Client: The target is a HicB-like antitoxin domain-containing protein from Photobacterium rosenbergii, and the binder is a 63-residue minibinder.
Target sequence: MWIITNQFQNSKYTLLKYPIVITVGQNESPHGICFPDFAWCFSAAETIQDIIPKAKMTLQKHVDCMKSSGMKIPPPSKLSCLTDQGQYSNPSTLFALIEVDI
Starting binder sequence: QETILDIIIELLEQNPGATSFIRQNIRRRGLDFEELREMVKDDPERLEAADKLEKAVEEAEAQ

This is the structural model for those sequences.
């Protein structure tokens, strides 16, 4: 059990974990990042070390835009459901979970 | 106010090599450009940007 700090804070923000799908870049191509739960959300990173920070920044901006537009924020997909899909079976594909303030 | 379309355009400007990745994902997921245009329907400049994005996605496949 680890401490979930926002469990004891005010109700202004909710931290949720969303899956991301990473396409590892080849031949100097950037690493592509897509967000299964967010149709028009895309990101990219030049290095592997930048993937998580870039993904988190992009998703937060996207979620903030959705909230500003009155759009509903979808619930996170389960990672196990994504790994069972054939479209994500490419060997250059990686999965991760990232936190965002909803 | 920054829109979802603005974020995509900024990404492509900062990462030109990501265009192929984005096209592949738009087509794989069957994303609807009419939905994107509806988000910015009151802004002619952004409507034009959405049209340019769709054309770029289609041209990359045709080549």
């Amino acid at each position: 059990m680890w401490i979930i700090t926002n469990q004891f804070q005010n109700s202004k923000y909710t931290l949720l974990k969303y899956p991301i799908v990473i396409t590892v870049g080849q031949n100097e191509s950037p690493h592509g990042i897509c967000f299964p739960d967010f149709a028009w959300c895309f990101s990219a990173a030049e290095t592997i070390q930048d993937i998580i920070p870039k993904a988190k920044m992009t998703l937060q901006k996207h979620v903030d835009c959705m909230k500003s537009s009155g759009m509903k924020i979808p619930p996170p997909s389960k990672l196990s459901c994504l790994t069972d899909q054939g479209q994500y079976s490419n060997p250059s594909t990686l999965f991760a979970l990232i936190e965002v303030d909803i | 106010q920054e829109t979802i379309l603005d974020i995509i355009i900024e990404l492509l400007e900062q990462n030109p090599g990501a265009t192929s990745f984005i096209r592949q994902n738009i087509r794989r997921r069957g994303l609807d450009f009419e939905e994107l245009r509806e988000m910015v329907k009151d802004d002619p400049e952004r409507l034009e940007a959405a049209d340019k994005l769709e054309k770029a996605v289609e041209e990359a496949e045709a080549q």
What does the binding site look like?

Consultant: It mixes greasy and charged surface. Target loops supply Pro30, Phe35, Pro36, Trp40 and Phe42; strands add Thr23, Ile33, Cys34 and Ala44; helices contribute Lys54, Lys61, His62 and Cys65. The starting binder lays its first two helices across this surface, with the following loop and third helix near Trp40. Nothing here has been tested at the bench: structures and binding outcomes alike are a model's predictions.

Client: The first trial puts leucine in place of Ile7 and isoleucine in place of Leu31. In the binder, Ile7 sits on helix 1 against target Lys61, and Leu31 sits in a loop against Ala39 and Trp40. Is this variant a stronger or weaker binder than the starting design?

Consultant: Stronger, by prediction, so both mutations carry forward as the incumbent. Leu7 keeps Lys61 and adds Cys65; Ile31 keeps Trp40 and exchanges Ala39 for Phe42. Both side chains stay hydrophobic, which probably suits these neighbours, but the two effects can't be separated.

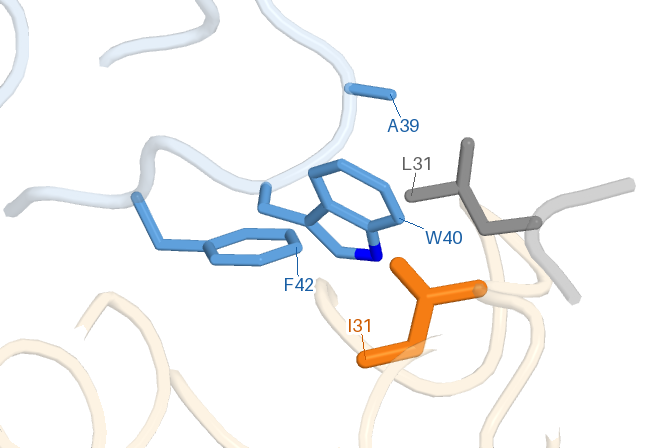
Isoleucine in place of binder Leu31, with the old side chain gray, the new one orange and target Ala39, Trp40 and Phe42 blue. These views use one predicted model apiece and draw its polar contacts as dashes; a bond that most other predictions lack is treated as absent in the text.

Client: Next, valine in place of Leu11 and tyrosine in place of Ile31. Leu11, on helix 1, packs against target Phe42 and Ser43; Ile31 touches Trp40 and Phe42. What is the expected outcome relative to the incumbent?

Consultant: Likely improved, so this pair becomes the new incumbent. Val11 makes only light contact with Phe42 and Ser43, while Tyr31 reaches Ala39, Trp40 and Phe42. An aromatic ring plausibly suits that aromatic surface, though the trial doesn't isolate Tyr31.

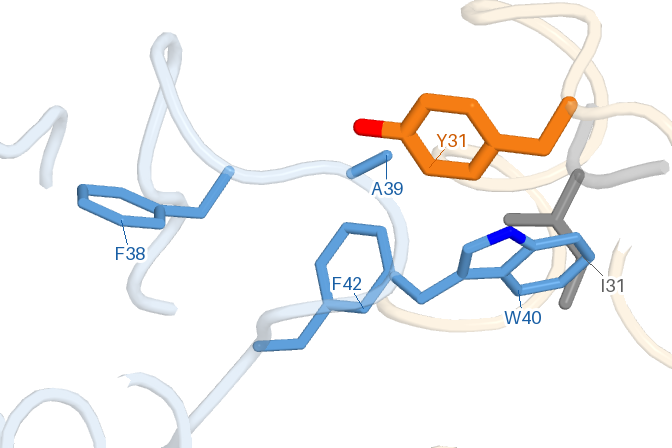
Tyrosine in place of binder Ile31, near target Phe38, Ala39, Trp40 and Phe42.

Client: Now leucine in place of Val11 and proline in place of Arg29. Val11 lightly touches Phe42 and Ser43; Arg29, on helix 2, brushes Phe35, Pro36 and Tyr88. Does this impair binding?

Consultant: Yes, the model predicts severe impairment, and the incumbent stays. Leu11 regains firm contact with Phe42 and Ser43, but Pro29 holds no lasting contact with the target. Proline generally fits poorly within a helix, which may be the trouble.

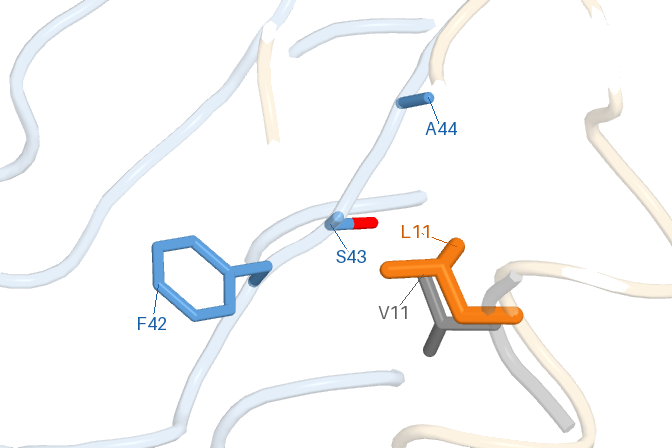
Leucine in place of binder Val11, near target Phe42, Ser43 and Ala44.

Client: The next trial has alanine in place of Ile8 and methionine in place of Leu53. Ile8 packs on Trp40 from helix 1; Leu53, on helix 4, only grazes Trp40. What happens to binding?

Consultant: It likely goes down, by a large margin, so the incumbent is unchanged. Ala8 touches Phe42 rather than Trp40, while Met53 now packs on Trp40. The smaller side chain at position 8 probably gives up useful hydrophobic contact, though Met53 may share the blame.

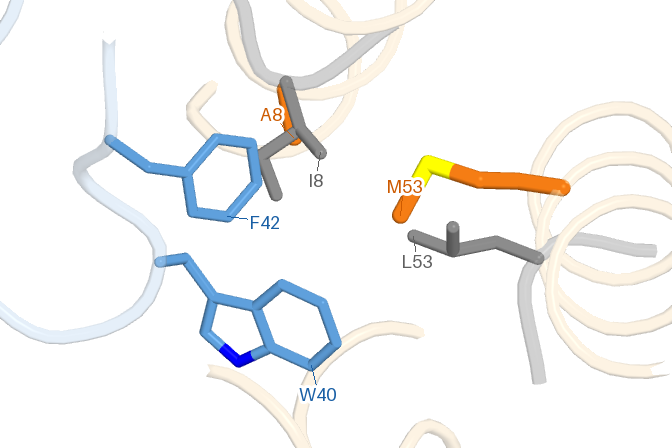
Alanine in place of binder Ile8 and methionine in place of Leu53, near target Trp40 and Phe42.

Client: Consider methionine in place of Glu2 and valine in place of Ile26. Glu2, in the leading loop, forms a salt bridge with Lys61; Ile26, on helix 2, packs on Trp40 and Phe42. Is the variant stronger or weaker than the incumbent?

Consultant: Neither; it is predicted to be about on par, so the incumbent is kept. Met2 packs on Cys65 instead of pairing with Lys61, and Val26 keeps Trp40 but loses Phe42. New hydrophobic contact at position 2 may offset the lost charge pair.

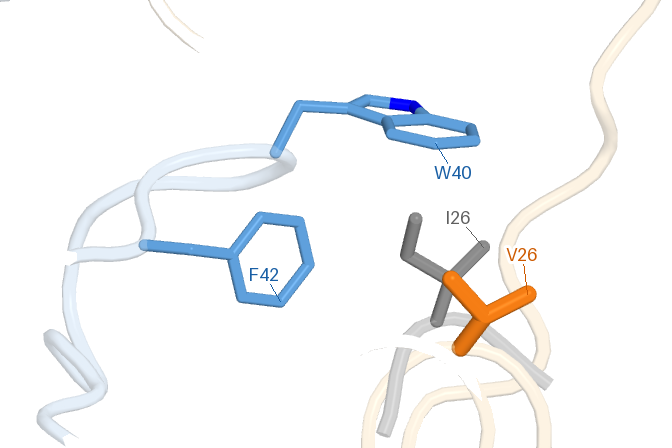
Valine in place of binder Ile26, near target Trp40 and Phe42.

Client: Another trial puts leucine in place of Phe21 and arginine in place of Ile22. On helix 2, Phe21 packs on Thr23, Gly32, Ile33 and Cys34, and Ile22 on Phe42. What is the expected outcome?

Consultant: Likely far worse than the incumbent, which remains. The model finds no dependable placement for this variant, so new contacts can't be read. A charged arginine facing Phe42 is a plausible problem, but losing the ring at position 21 could matter too.

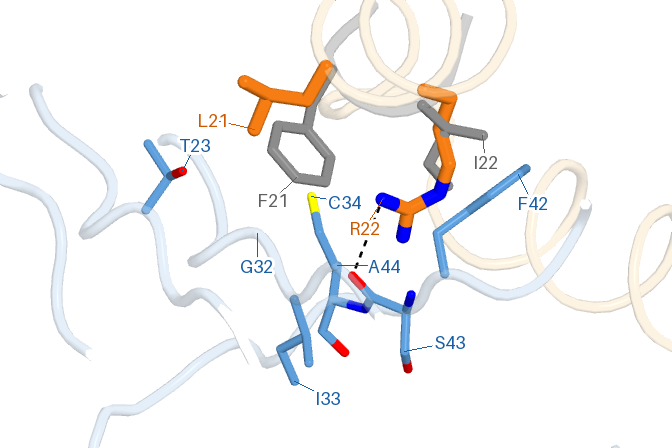
Leucine in place of binder Phe21 and arginine in place of Ile22, near target Thr23, Gly32, Ile33, Cys34, Phe42, Ser43 and Ala44.

Client: What about tryptophan in place of Ile8 and phenylalanine in place of Ile26? Ile8 packs on Trp40, and Ile26 on Trp40 and Phe42. Does the pair impair binding?

Consultant: Yes, strongly, according to the prediction; the incumbent holds. Its docked position is too uncertain to assign contacts. Both replacements are bulkier, so crowding is a reasonable suspicion.

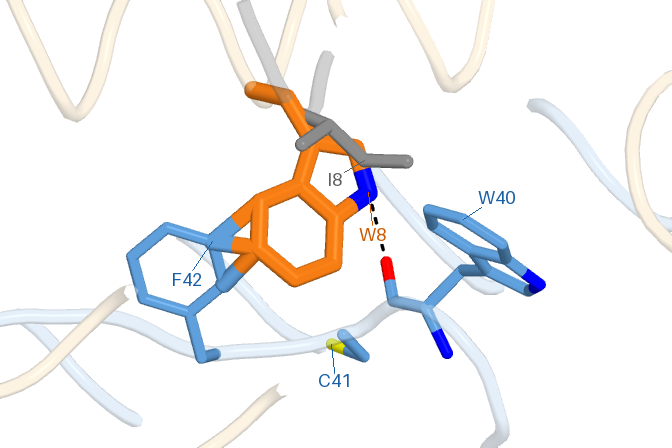
Tryptophan in place of binder Ile8, near target Trp40, Cys41 and Phe42.

Client: A triple follows: leucine in place of Ile4, tyrosine in place of Ile8 and tyrosine in place of Arg29. Ile4 packs on Trp40, His62 and Cys65; Ile8 on Trp40; Arg29 lightly meets Phe35, Pro36 and Tyr88. What happens to binding?

Consultant: It likely drops a long way, leaving the incumbent in place. Again the model can't position the binder reliably. Tyrosine at position 8 is larger and more polar than isoleucine, which may suit the packing poorly, but three mutations arrive together.

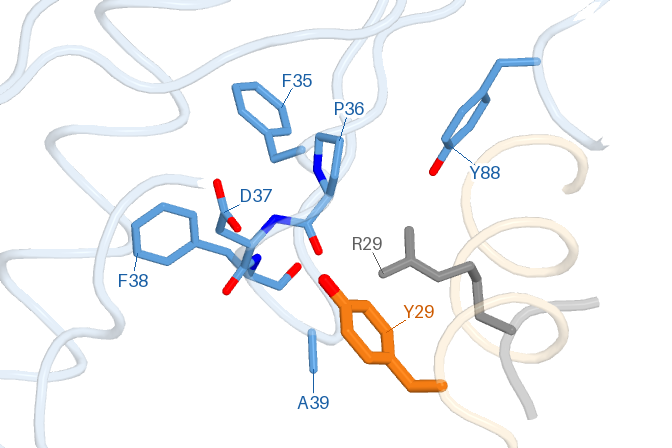
Tyrosine in place of binder Arg29, the variant laid onto the earlier design's pose, near target Phe35, Pro36, Asp37, Phe38, Ala39 and Tyr88.

Client: Now arginine in place of Ile22 and glutamine in place of Arg29. Ile22 packs on Phe42; Arg29 has those same light contacts with Phe35, Pro36 and Tyr88. Stronger or weaker than the incumbent?

Consultant: Much weaker, by prediction, so neither mutation is kept. The binding pose is unresolved. Arginine again puts charge where a hydrophobic side chain faced Phe42, a likely but unisolated cause.

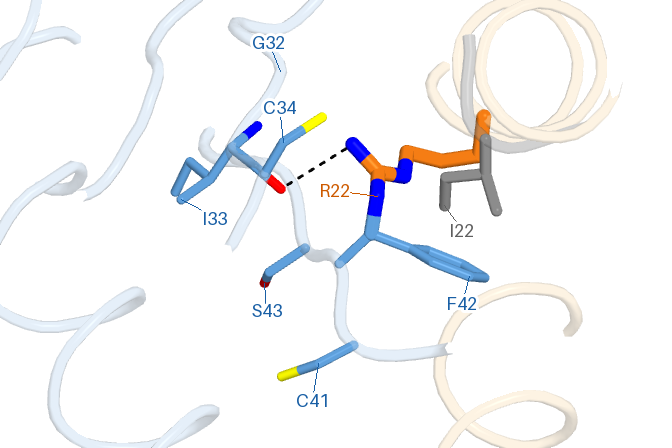
Arginine in place of binder Ile22, near target Gly32, Ile33, Cys34, Cys41, Phe42 and Ser43.

Client: Next come serine in place of Val11, tryptophan in place of Gly17 and methionine in place of Ile22. Val11 lightly touches Phe42 and Ser43, Gly17 on helix 2 skims Pro30, and Ile22 packs on Phe42. What outcome is expected?

Consultant: Likely impaired by a wide margin; the incumbent stands. No trustworthy arrangement emerges from which to name contacts. Tryptophan is vastly larger than glycine, so a clash near position 17 is possible, though unproven.

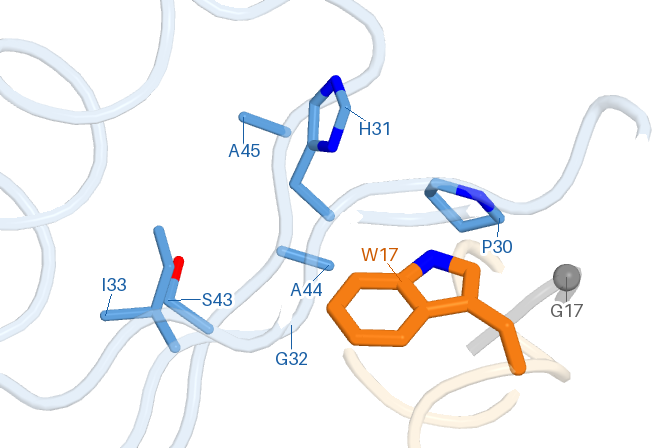
Tryptophan in place of binder Gly17, the variant laid onto the earlier design's pose, near target Pro30, His31, Gly32, Ile33, Ser43, Ala44 and Ala45.

Client: Then methionine in place of Val11, lysine in place of Ile26 and leucine in place of Phe33. Val11 lightly touches Phe42 and Ser43, Ile26 packs on Trp40 and Phe42, and Phe33 on helix 3 packs on Trp40. Does this impair binding?

Consultant: Yes, the predicted loss is large, and the incumbent survives. The modelled placement is too unsure to interpret. Lysine's charge probably sits badly beside two aromatic residues, but the other changes may contribute.

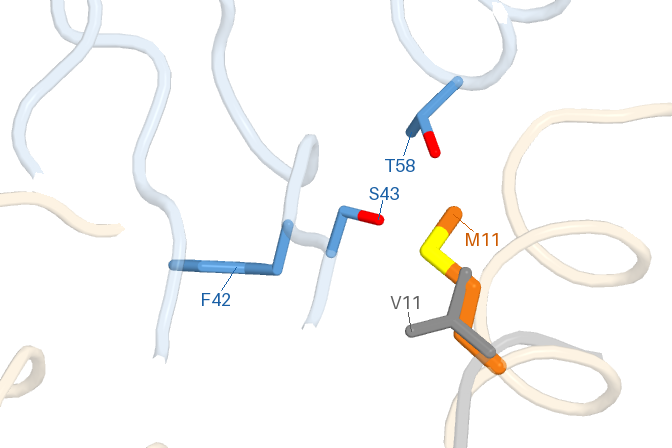
Methionine in place of binder Val11, the variant laid onto the earlier design's pose, near target Phe42, Ser43 and Thr58.

Client: The following trial has proline in place of Ile8 and asparagine in place of Arg29. Ile8 packs on Trp40; Arg29 lightly touches Phe35, Pro36 and Tyr88. What happens to binding?

Consultant: It likely falls sharply, so the incumbent continues. Pro8 meets Phe42 instead of Trp40, and Asn29 keeps only a faint touch on Tyr88. Proline's poor fit within a helix may explain much of this.

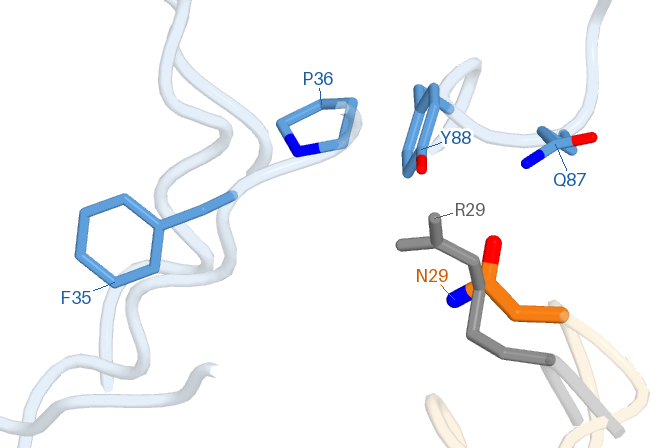
Asparagine in place of binder Arg29, near target Phe35, Pro36, Gln87 and Tyr88.

Client: Try serine in place of Gly17 and glutamate in place of Asp32. Gly17 skims Pro30, and Asp32, in the loop after helix 2, lightly touches Trp40. Is the variant stronger or weaker?

Consultant: Weaker, by a plain predicted margin, and the incumbent is retained. Ser17 actually packs on Pro30, while Glu32 still only grazes Trp40. These contacts don't explain the loss.

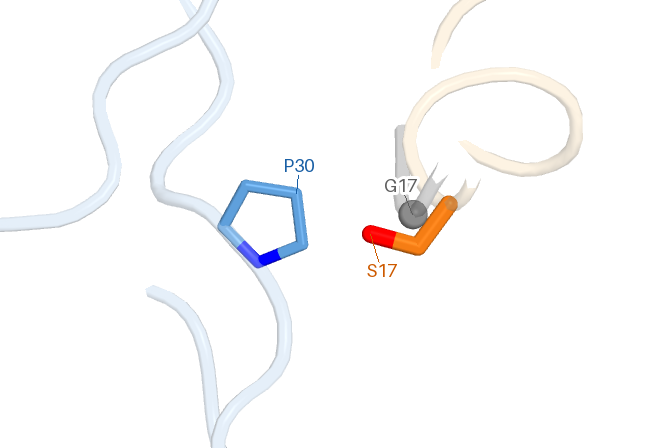
Serine in place of binder Gly17, near target Pro30.

Client: Now proline in place of Glu2 and phenylalanine in place of Arg29. Glu2 has its salt bridge with Lys61; Arg29 lightly touches Phe35, Pro36 and Tyr88. What is the expected outcome?

Consultant: Likely comparable to the incumbent, which is not replaced. Pro2 packs on Cys65, and Phe29 packs on Cys34. Those hydrophobic contacts may compensate for the lost charge pair.

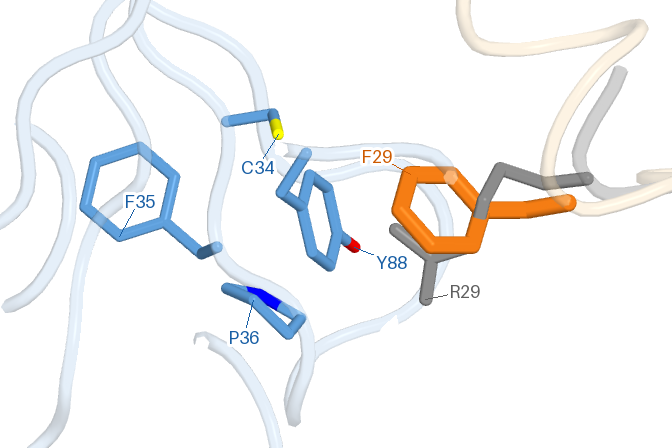
Phenylalanine in place of binder Arg29, near target Cys34, Phe35, Pro36 and Tyr88.

Client: Next, tyrosine in place of Asn15 and lysine in place of Phe21. Asn15, in the loop between helices 1 and 2, packs on Ala44 and hydrogen-bonds to Lys54; Phe21 packs on Thr23, Gly32, Ile33 and Cys34. Does this impair binding?

Consultant: Yes, binding is predicted to be plainly worse, and the incumbent stays. Tyr15 keeps its earlier contacts and adds Pro30 and Glu46. Lys21 keeps Thr23 and hydrogen-bonds to the backbone of Pro30, but loses Gly32, Ile33 and Cys34. That lost hydrophobic packing is the likelier cause.

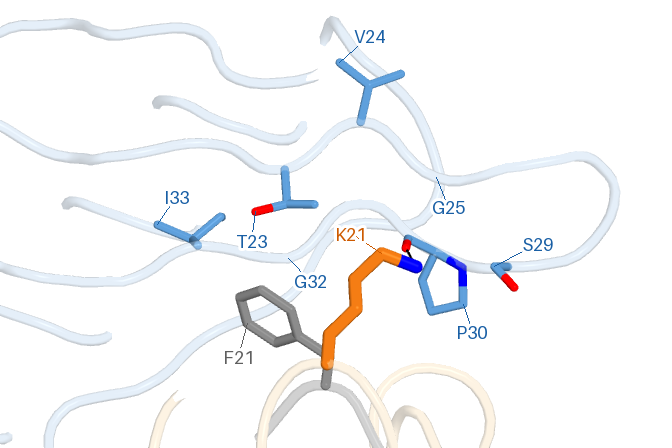
Lysine in place of binder Phe21, near target Thr23, Val24, Gly25, Ser29, Pro30, Gly32 and Ile33.

Client: What of lysine in place of Leu7 and valine in place of Ile22? Leu7 packs on Lys61 and Cys65; Ile22 packs on Phe42. What happens to binding?

Consultant: It likely goes down greatly, so the incumbent is untouched. Lys7 still contacts Lys61 but loses Cys65, whereas Val22 keeps Phe42. Two positive charges close together at position 7 are a probable liability.

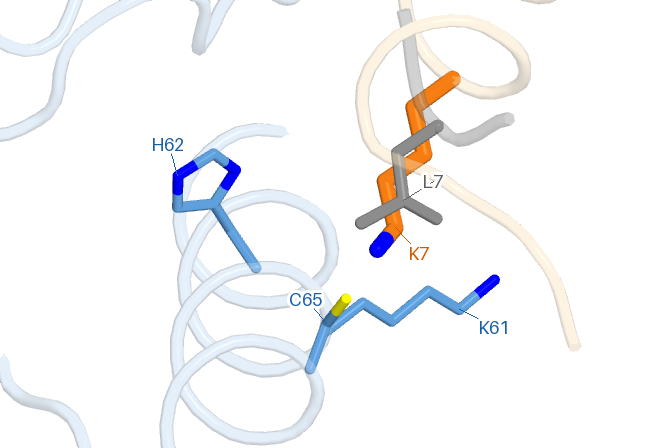
Lysine in place of binder Leu7, near target Lys61, His62 and Cys65.

Client: Then valine in place of Gly17 and asparagine in place of Phe21. Gly17 skims Pro30; Phe21 packs on Thr23, Gly32, Ile33 and Cys34. Is it stronger or weaker than the incumbent?

Consultant: Far weaker, by prediction; the incumbent remains. The binder shifts on the target, Val17 has no lasting contact, and Asn21 only brushes Thr23. A small polar side chain probably can't replace phenylalanine's hydrophobic packing, though Val17 may also contribute.

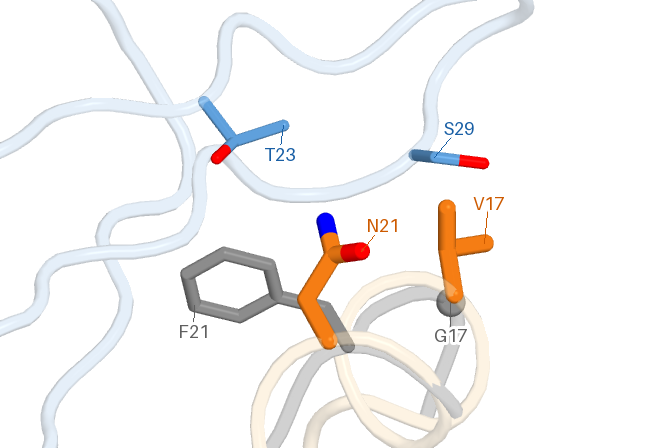
Asparagine in place of binder Phe21 and valine in place of Gly17, the old binder laid onto the new pose, near target Thr23 and Ser29.

Client: Consider valine in place of Leu12, histidine in place of Asn15 and glutamine in place of Asn25. Leu12, on helix 1, has no lasting target contact. Asn15 packs on Ala44 and hydrogen-bonds to Lys54; Asn25, on helix 2, packs on Cys34 and Phe42. What outcome is expected?

Consultant: Likely improved, so all three mutations enter the incumbent. His15 packs on Ala44, Ala45 and Glu46, and hydrogen-bonds to Glu46, Lys54 and the backbone of Ala44. Gln25 keeps its contacts, and Val12 still has none. Histidine's added polar contacts are the likeliest help, but the trio isn't separated.

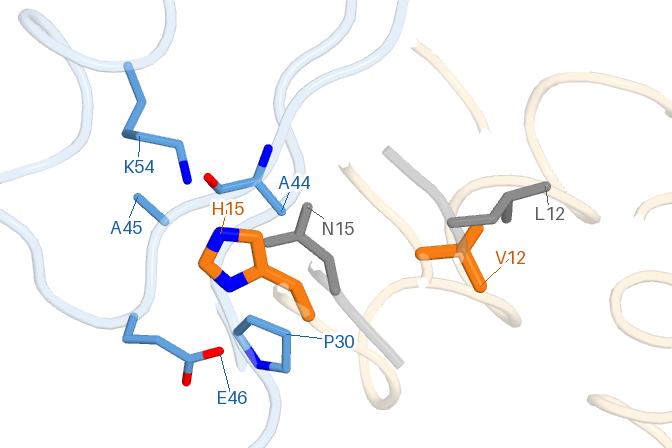
Histidine in place of binder Asn15 and valine in place of Leu12, near target Pro30, Ala44, Ala45, Glu46 and Lys54.

Client: Which design finishes best?

Consultant: This last incumbent, predicted to bind far better than the starting design.
Final binder sequence: QETILDLIIEVVEQHPGATSFIRQQIRRRGYDFEELREMVKDDPERLEAADKLEKAVEEAEAQ

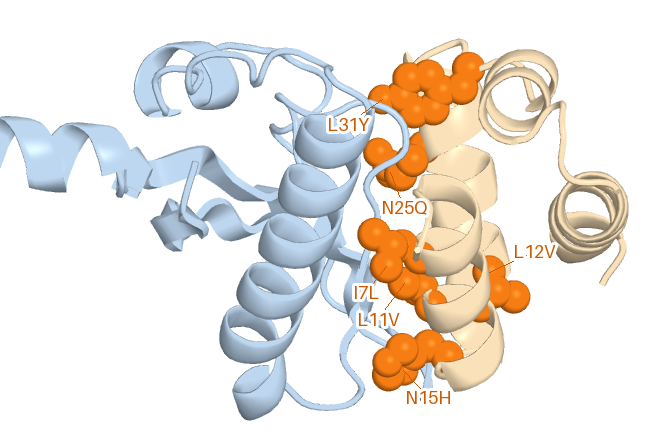
The whole final complex, target pale blue and binder pale orange, with side chains that differ from the start shown as orange spheres.

Client: So what does this target want from a binder?

Consultant: The predictions favor a hydrophobic core with selective polar contacts at its edges. Around Trp40 and Phe42, they favor Tyr31, with isoleucine at positions 8, 22 and 26; valine at 26 also appears tolerable. Phe33 and Leu36 add packing on Trp40. Phe21 suits the Thr23, Gly32 and Ile33 patch, while Leu7 suits Lys61, His62 and Cys65.

At the edges, His15 looks useful near Ala44, Glu46 and Lys54, and Glu10 offers Lys61 a salt bridge. Position 2 seems flexible: methionine and proline each appear in a variant on par with the incumbent.

Client: And what should be avoided?

Consultant: The predictions argue against charge at positions 7, 21, 22 and 26, and against alanine, proline or bulky aromatics at position 8. Glycine is the safer choice at 17, since serine, valine and tryptophan all appear in weaker variants. At 29, phenylalanine appears tolerable, while proline, tyrosine, glutamine and asparagine appear only in losing combinations. Most of these warnings come from mutations made together, so they are leads rather than isolated effects.